# Designing a nanobody against a bacterial integrase

The target is a bacterial integrase, possibly just one domain of it. The binding site combines helical surface with neighbouring loops and mixes charged and hydrophobic side chains.

Target sequence: MSLPGQKTTTSSIDWDDFKSLIFKLERDKNYKYCLLIATGVFTGLRISDLLQLRWCQFDDTNYLNVVEKKTKKPRKIKINPDLLDLIERIQVKMEITDTSQYIFLNRYGTKPIDRSWVNVNLKKIFKKYKIEVEGNVSTHMFRKTLGNRILKLNNYSNESIVLLNSIFQHSSIQLTKVYLGIKEREIMGVYDSLHL

Starting nanobody (VHH): QVQLQESGGGLVQAGGSLRLSCAASGSISSYDVFGWYRQAPGKEREFVAAITWGGTTGYADSVKGRFTISRDNAKNTVYLQMNSLKPEDTAVYYCAVRRRFSSDYPYWGQGTQVTVSS

Structure prediction before any mutation:
């Protein structure tokens, strides 16, 4: 049984709303948050690792290598071609000449923007573009958006949950299920969908 | 491996227009970004404009609104339309290519002279 309106377990962006938001942010020249939201959703990185990304970490190999601060574990992330195209477009539009620099700089150009400021601006952005979500708008929604998209594309299979556990580097499969708001009964209902 | 040939330079009166071309040949497939740079006598080479394979453009502040970069991917050719030219635009103009995400341009053309008289 699913609880109606269970917001704390499904604070994610609808995929069509996500795509529309990225388009509108680029159109309106909010390049920093266009990249922040897109990169956050496509990579599933925790915000602390996301904010430390530098331009030179993206190249034509289509891979991003990071060591996650929280787990100290290395991650090799294959980067979607659409994301690479977006990063390149914005790099050129922003006239970036020093690729060793942080992508998400504060207004003074001295260090990455901090998480609390990102949370404030995300709320403003979602209000401005009228993006409806259940639950709070915060940096936590990027990974949930990725997770929910992957689950939906794979009909909520146990294999996709195991893969997401690895992607999110959660200590247990149960933690991943709770994080994504998945109930065991919902997963088992897959057997009821089998047809001859 | 990559050869770049600029053309279209010349002498023009202030307020006039010129169109530069840069044809690329050789092993170009991994070099998606064309750039235009210029160098006036006694000065360092400076960025003018860049364009990605997909058509995204970037411009130096000094040329925004006056210069337009474009490309024809089928011909591996990039263009620089220069309008409202000023004597300060006088320089040798160079075409260059780089890989995506790189700040290095490994291949440069020989350059074409643009002279804007007052």

All structures and binding effects here come from computation, not from experiments. Numbering runs sequentially along each chain rather than following an antibody scheme. Each design mutates the parent sequence, meaning the best nanobody so far, and is compared with it.

## T56R

Q: The nanobody's CDR2 residue Thr56 rests against target Arg89, Val92 and Lys93. What happens with arginine here?

A: Predicted binding is greatly reduced, and no reliable pose emerges. A long, positive side chain probably crowds this helix and repels its arginine and lysine.

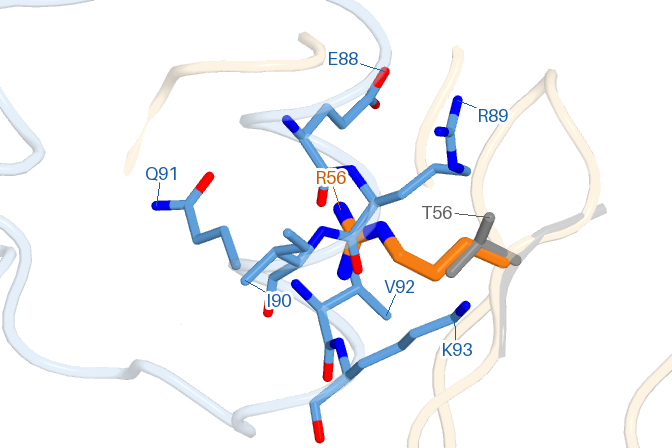
T56R laid onto the parent's pose near target Arg89, Val92 and Lys93, with the old side chain gray, the new one orange and target residues blue. These views use one predicted model apiece and draw its polar contacts as dashes; some don't hold up in repeat predictions, and the text doesn't count them.

## Y59D

Q: Tyr59 in CDR2 only grazes target Glu95. How does aspartate compare?

A: Predicted binding is essentially unchanged. Asp59 also grazes Glu95. Nanobody Thr56 loses contact with target Val92, while framework Lys64 loses its salt bridge to Glu95 and framework Asp61 its unfavorable closeness to it. These shifts may offset one another.

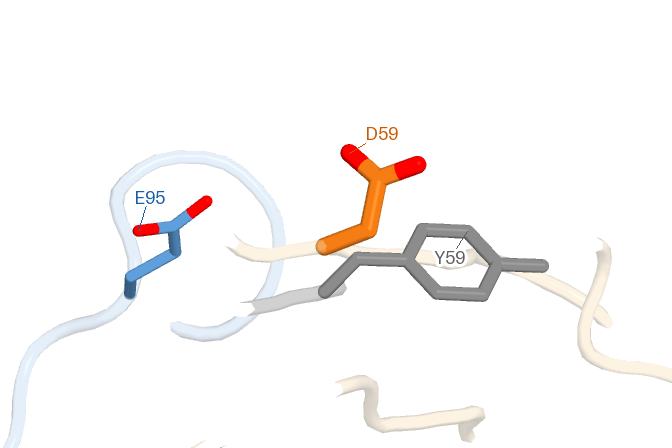
Y59D beside target Glu95.

## R100F

Q: Arg100 in CDR3 forms salt bridges with target Asp85 and Glu88 and lies against the latter. What does phenylalanine do?

A: It reduces predicted binding and leaves the pose uncertain. A neutral ring cannot pair with carboxylates, which likely accounts for the loss.

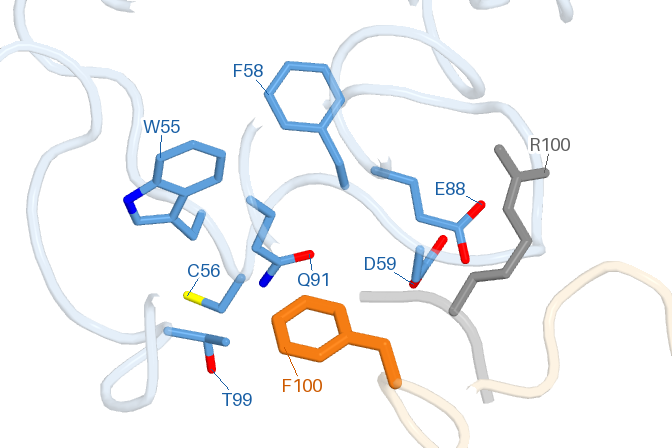
R100F laid onto the parent's pose, with target residues including Phe58, Asp59 and Glu88.

## Y59W

Q: Nanobody Tyr59, lightly touching target Glu95, becomes tryptophan. What follows?

A: The larger ring leaves predicted binding about the same. Trp59 makes equally faint contact, suggesting a position at the rim of the interface.

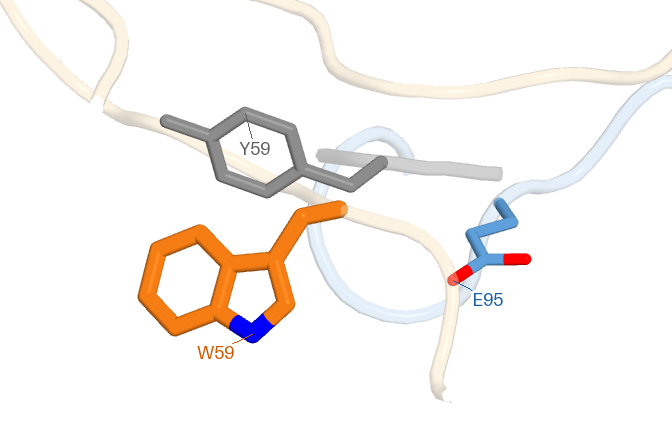
Y59W beside target Glu95.

## Y31R

Q: Tyr31 in CDR1 has no lasting contact with the target. How does arginine fare?

A: Predicted binding is improved, and Y31R joins the parent sequence. Arg31 settles against target Asp60, and nanobody Arg99 gains a salt bridge to that aspartate. Extra positive charge plausibly suits this acidic loop.

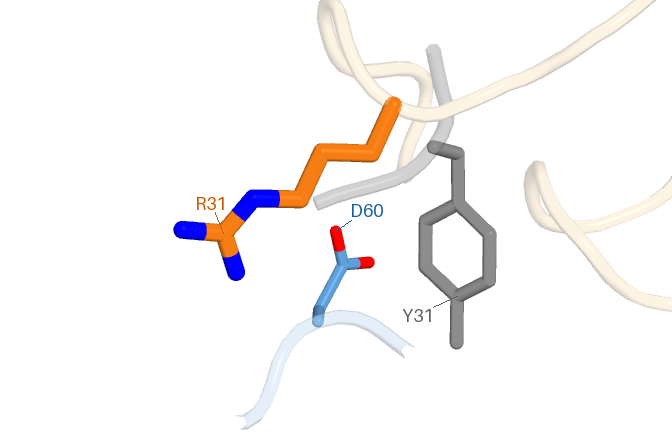
Y31R beside target Asp60.

## F101T

Q: Phe101 in CDR3 nestles among target Phe58, Asp59, Leu84, Ile87 and Glu88, with a backbone hydrogen bond to Gln91. What is the effect of threonine?

A: Predicted binding is sharply reduced, and the nanobody cannot be placed with confidence. The ring appears to be a hydrophobic anchor that small, polar threonine cannot replace.

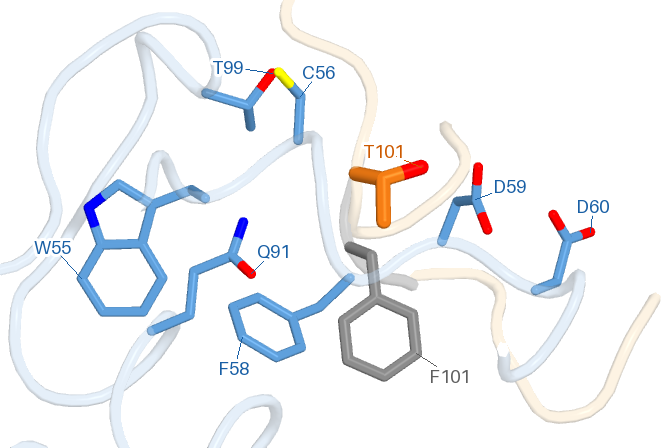
F101T with target residues including Phe58, Asp59 and Gln91.

## S102H

Q: Ser102 in CDR3 brushes target Thr99. What comes of histidine?

A: There is no appreciable change in predicted binding. His102 likewise just reaches Thr99, so its ring seems to add little useful contact.

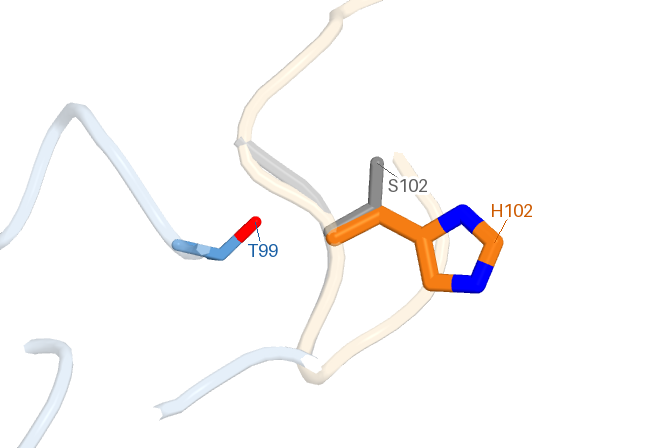
S102H beside target Thr99.

## G58Y

Q: Gly58 in CDR2 makes marginal contact with target Val92. What happens with tyrosine?

A: This design has greatly reduced predicted binding and no dependable pose. The broad, rigid ring may not fit between the nanobody and the target helix.

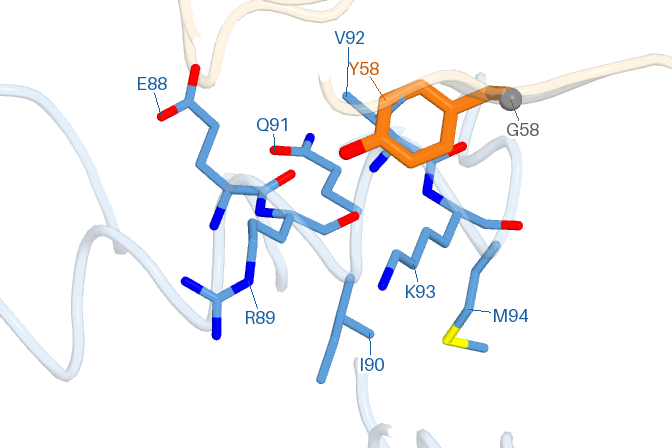
G58Y laid onto the parent's pose beside target residues Glu88 to Met94.

## S103K

Q: Ser103 in CDR3 sits against target Thr99. How does lysine compare?

A: Predicted binding is reduced. Lys103 only skims Thr99, although nanobody Arg31 gains a salt bridge to target Asp60 and framework Phe47 meets target Thr97. A long side chain may fit this loop poorly, but the contacts alone do not explain the result.

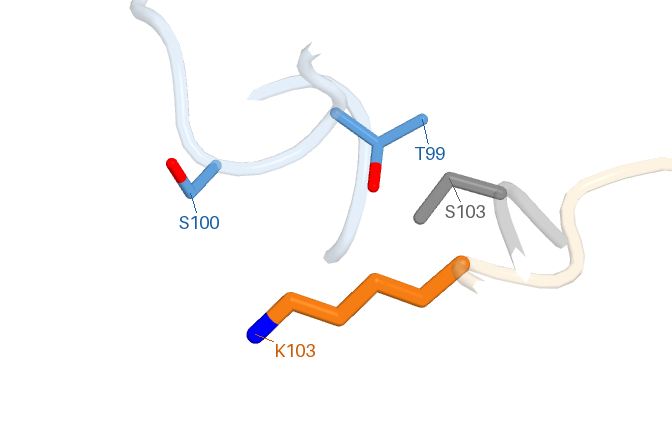
S103K near target Thr99 and Ser100, with the parent laid onto the new pose.

## R100K

Q: In the current parent sequence, nanobody Arg100 forms salt bridges with target Asp60, Asp85 and Glu88. What does lysine do?

A: Although the charge is kept, predicted binding is greatly reduced. Lys100 still lies against Glu88, but the salt bridges vanish, as does the packing of nanobody Ser103 against target Thr99. Arginine's broad guanidinium group can probably bridge neighbouring carboxylates in a way that lysine's compact amine cannot.

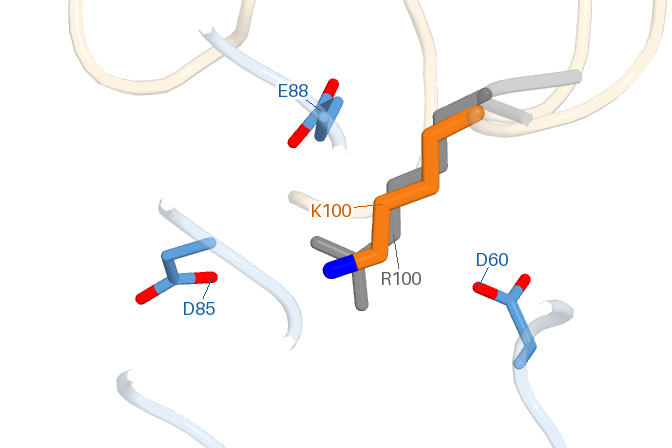
R100K with target Asp60, Asp85 and Glu88.

## G58L

Q: Nanobody Gly58, just in reach of target Val92, becomes leucine. What follows?

A: Predicted binding stays about level. Leu58 presses against target Val92 and Glu95, but nanobody Thr52 loses Val92, and nanobody Asp61 and Lys64 no longer interact with Glu95. Leucine apparently fits where tyrosine does not, yet merely trades contacts.

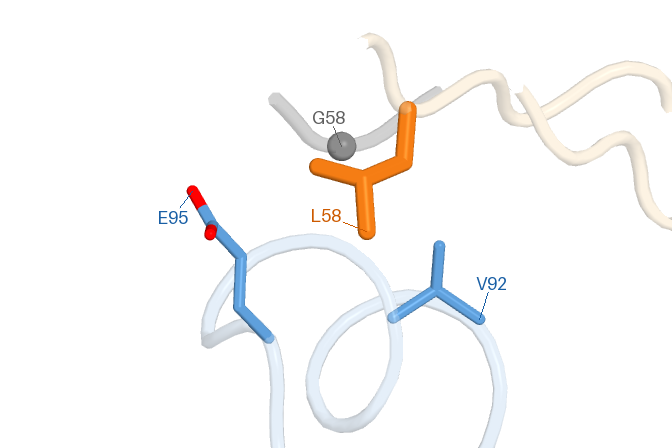
G58L with target Val92 and Glu95.

## R100Y

Q: Nanobody Arg100 pairs with target Asp60, Asp85 and Glu88. How does tyrosine fare?

A: A large reduction in predicted binding follows, with no trustworthy pose. A hydroxyl can donate a hydrogen bond but carries no charge. Together with phenylalanine and lysine, this suggests that both arginine's charge and its shape matter.

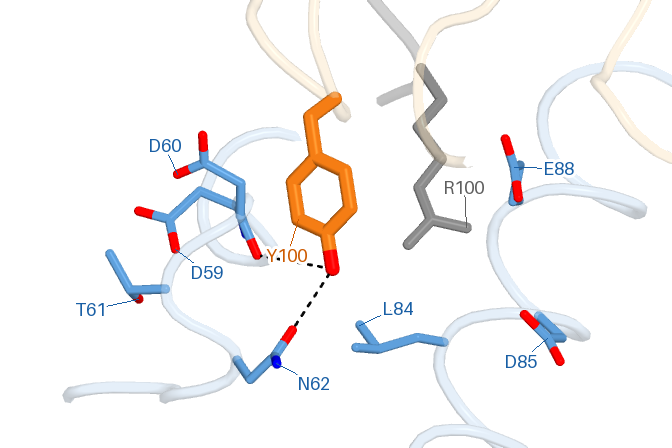
R100Y with target residues including Asp60, Asp85 and Glu88.

## A50M + G54E + T57S

Q: In CDR2, Ala50 grazes target Val92, Gly54 has no stable contact, and Thr57 brushes target Val92 and Lys93. What do methionine, glutamate and serine, respectively, do together?

A: They improve predicted binding, and all three enter the parent sequence. Met50 lies across target Val92, Glu95 and Ile96. Ser57 keeps its light contacts, while Glu54 sits near the like-charged target Glu88. Nanobody Phe47 gains contact with target Thr97, and nanobody Ser103 loses its packing against Thr99. Methionine covering hydrophobic surface is a plausible explanation, but no design isolates any of these mutations.

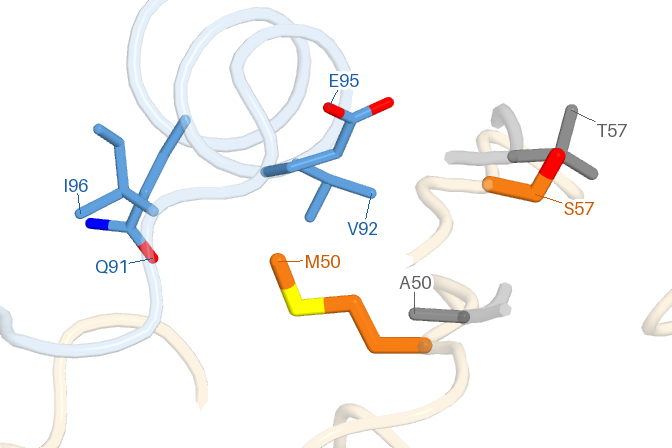
A50M + T57S with target Gln91, Val92, Glu95 and Ile96.

## Y59R

Q: Nanobody Tyr59 now has a backbone hydrogen bond with target Glu95. What is the effect of arginine?

A: Predicted binding is effectively unchanged. Arg59 only grazes Glu95, while nanobody Ser103 gains a hydrogen bond to target Thr99. The opposite charges at Arg59 and Glu95 form no salt bridge, which may be why nothing is gained.

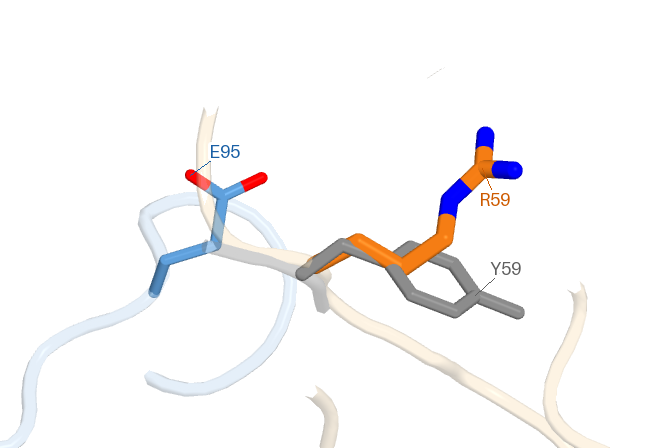
Y59R beside target Glu95.

## V33I

Q: Val33 in CDR1 lightly touches target Glu88. How does isoleucine compare?

A: Improved predicted binding puts V33I into the parent sequence. Ile33 lightly touches target Glu88, Gln91 and Val92, and nanobody Phe101 gains a backbone hydrogen bond to target Thr99. The extra carbon may fill a small gap against the helix.

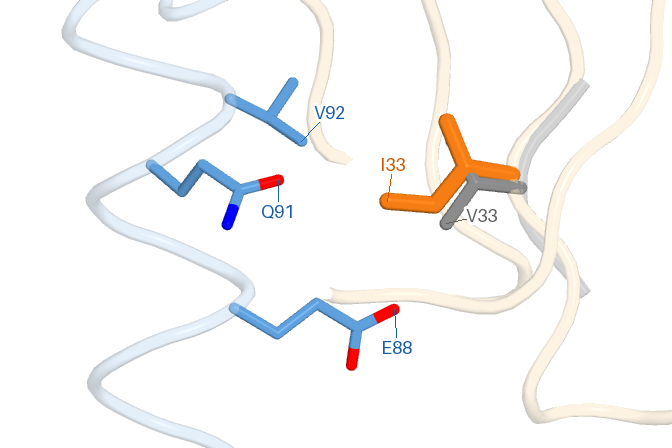
V33I with target Glu88, Gln91 and Val92.

## W53R + S102H + P106L

Q: Trp53 in CDR2 and Pro106 in CDR3 make no lasting target contact, while nanobody Ser102 has a backbone hydrogen bond with target Thr99. What happens when Trp53 becomes arginine, Ser102 histidine and Pro106 leucine?

A: Predicted binding shows no real change. His102 leans on target Cys56 and hydrogen-bonds to the backbone of target Cys56 and Phe58, while Arg53 and Leu106 stay out of contact. Nanobody Arg31 trades target Asp60 for a salt bridge to Glu88, Ile33 sits more firmly against Glu88, and Tyr59 regains its backbone hydrogen bond with Glu95. The contacts seem to be rearranged without net benefit, and the mutations' separate effects are unresolved.

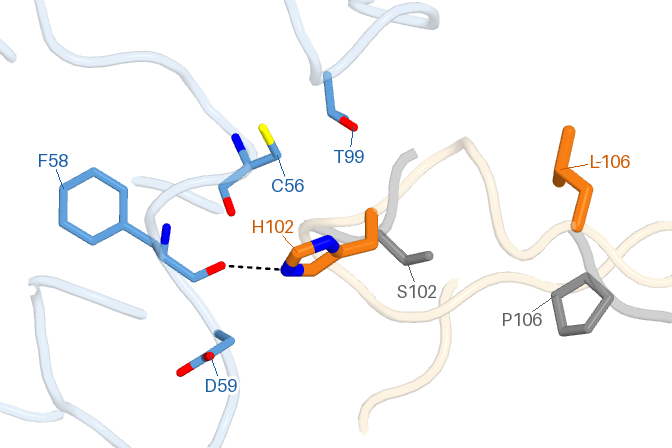
S102H + P106L with target Cys56, Phe58, Asp59 and Thr99.

## Y59R with Ile33 present

Q: In the parent sequence carrying Ile33, Tyr59 just brushes target Glu95. What does arginine do here?

A: Once again, predicted binding is about unchanged. Arg59 keeps the same faint contact. Acidic, basic and aromatic residues all behave alike here, so this side chain probably contributes little.

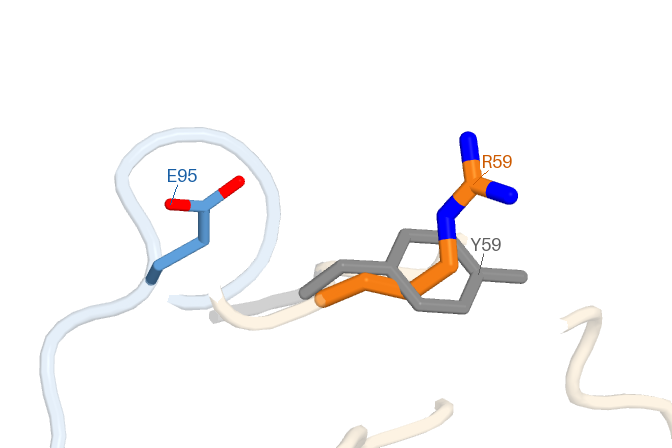
Y59R next to target Glu95.

## D32Y

Q: Asp32 in CDR1 has no stable contact with the target. What comes of tyrosine?

A: The mutation reduces predicted binding. Tyr32 makes no stable contact either, and nanobody Ser103 gains hydrogen bonds to target Thr99, so the contacts do not explain the loss. An indirect effect on loop shape is possible.

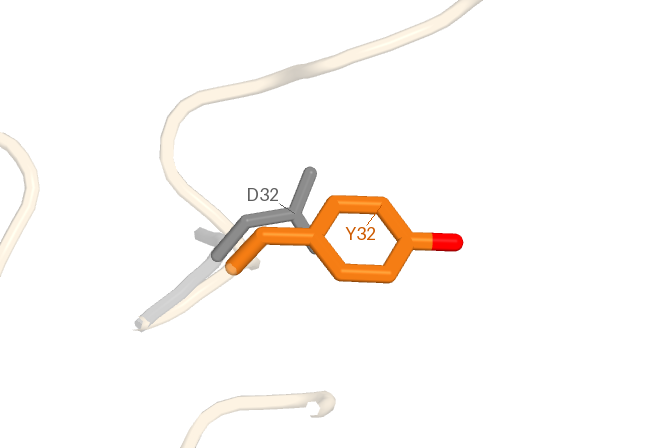
D32Y, with no target residue close enough to be drawn.

## What this target wants from a binder

The best design carries Y31R + V33I + A50M + G54E + T57S. Its predicted binding is greatly improved over the starting nanobody, and its modelled interface is moderately confident.

Final sequence: QVQLQESGGGLVQAGGSLRLSCAASGSISSRDIFGWYRQAPGKEREFVAMITWEGTSGYADSVKGRFTISRDNAKNTVYLQMNSLKPEDTAVYYCAVRRRFSSDYPYWGQGTQVTVSS

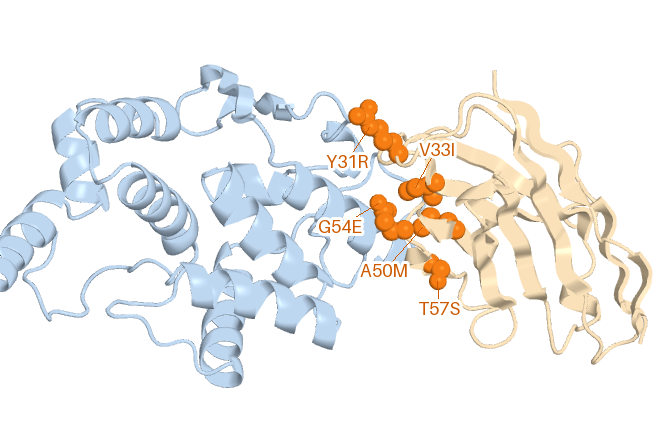
The whole final complex, with the target pale blue, the nanobody pale orange and side chains that differ from the start as orange spheres.

The predictions favor a CDR3 built around Arg100 and Phe101. Arginine, specifically, suits the acidic cluster of target Asp60, Asp85 and Glu88, while the phenylalanine ring fits against target Phe58, Leu84 and Ile87. Nanobody Arg31 and Arg99 add positive charge at target Asp60. Nanobody Arg98 hydrogen-bonds to target Gln91, and Phe101 through Ser103 make backbone hydrogen bonds with target Thr99.

Around target Val92, the predictions favor a close fit with uncharged side chains: isoleucine at nanobody position 33, threonine at 56 and possibly methionine at 50, which is tested only in combination. Nanobody positions 59 and 102 tolerate the substitutions tried but gain nothing from them.

The predictions argue against lysine or aromatics at nanobody position 100, threonine at 101, lysine at 103, and tyrosine at 32 or 58. They also disfavor arginine at 56, opposite target Arg89 and Lys93, so positive charge appears useful only where it can engage the target's acidic residues.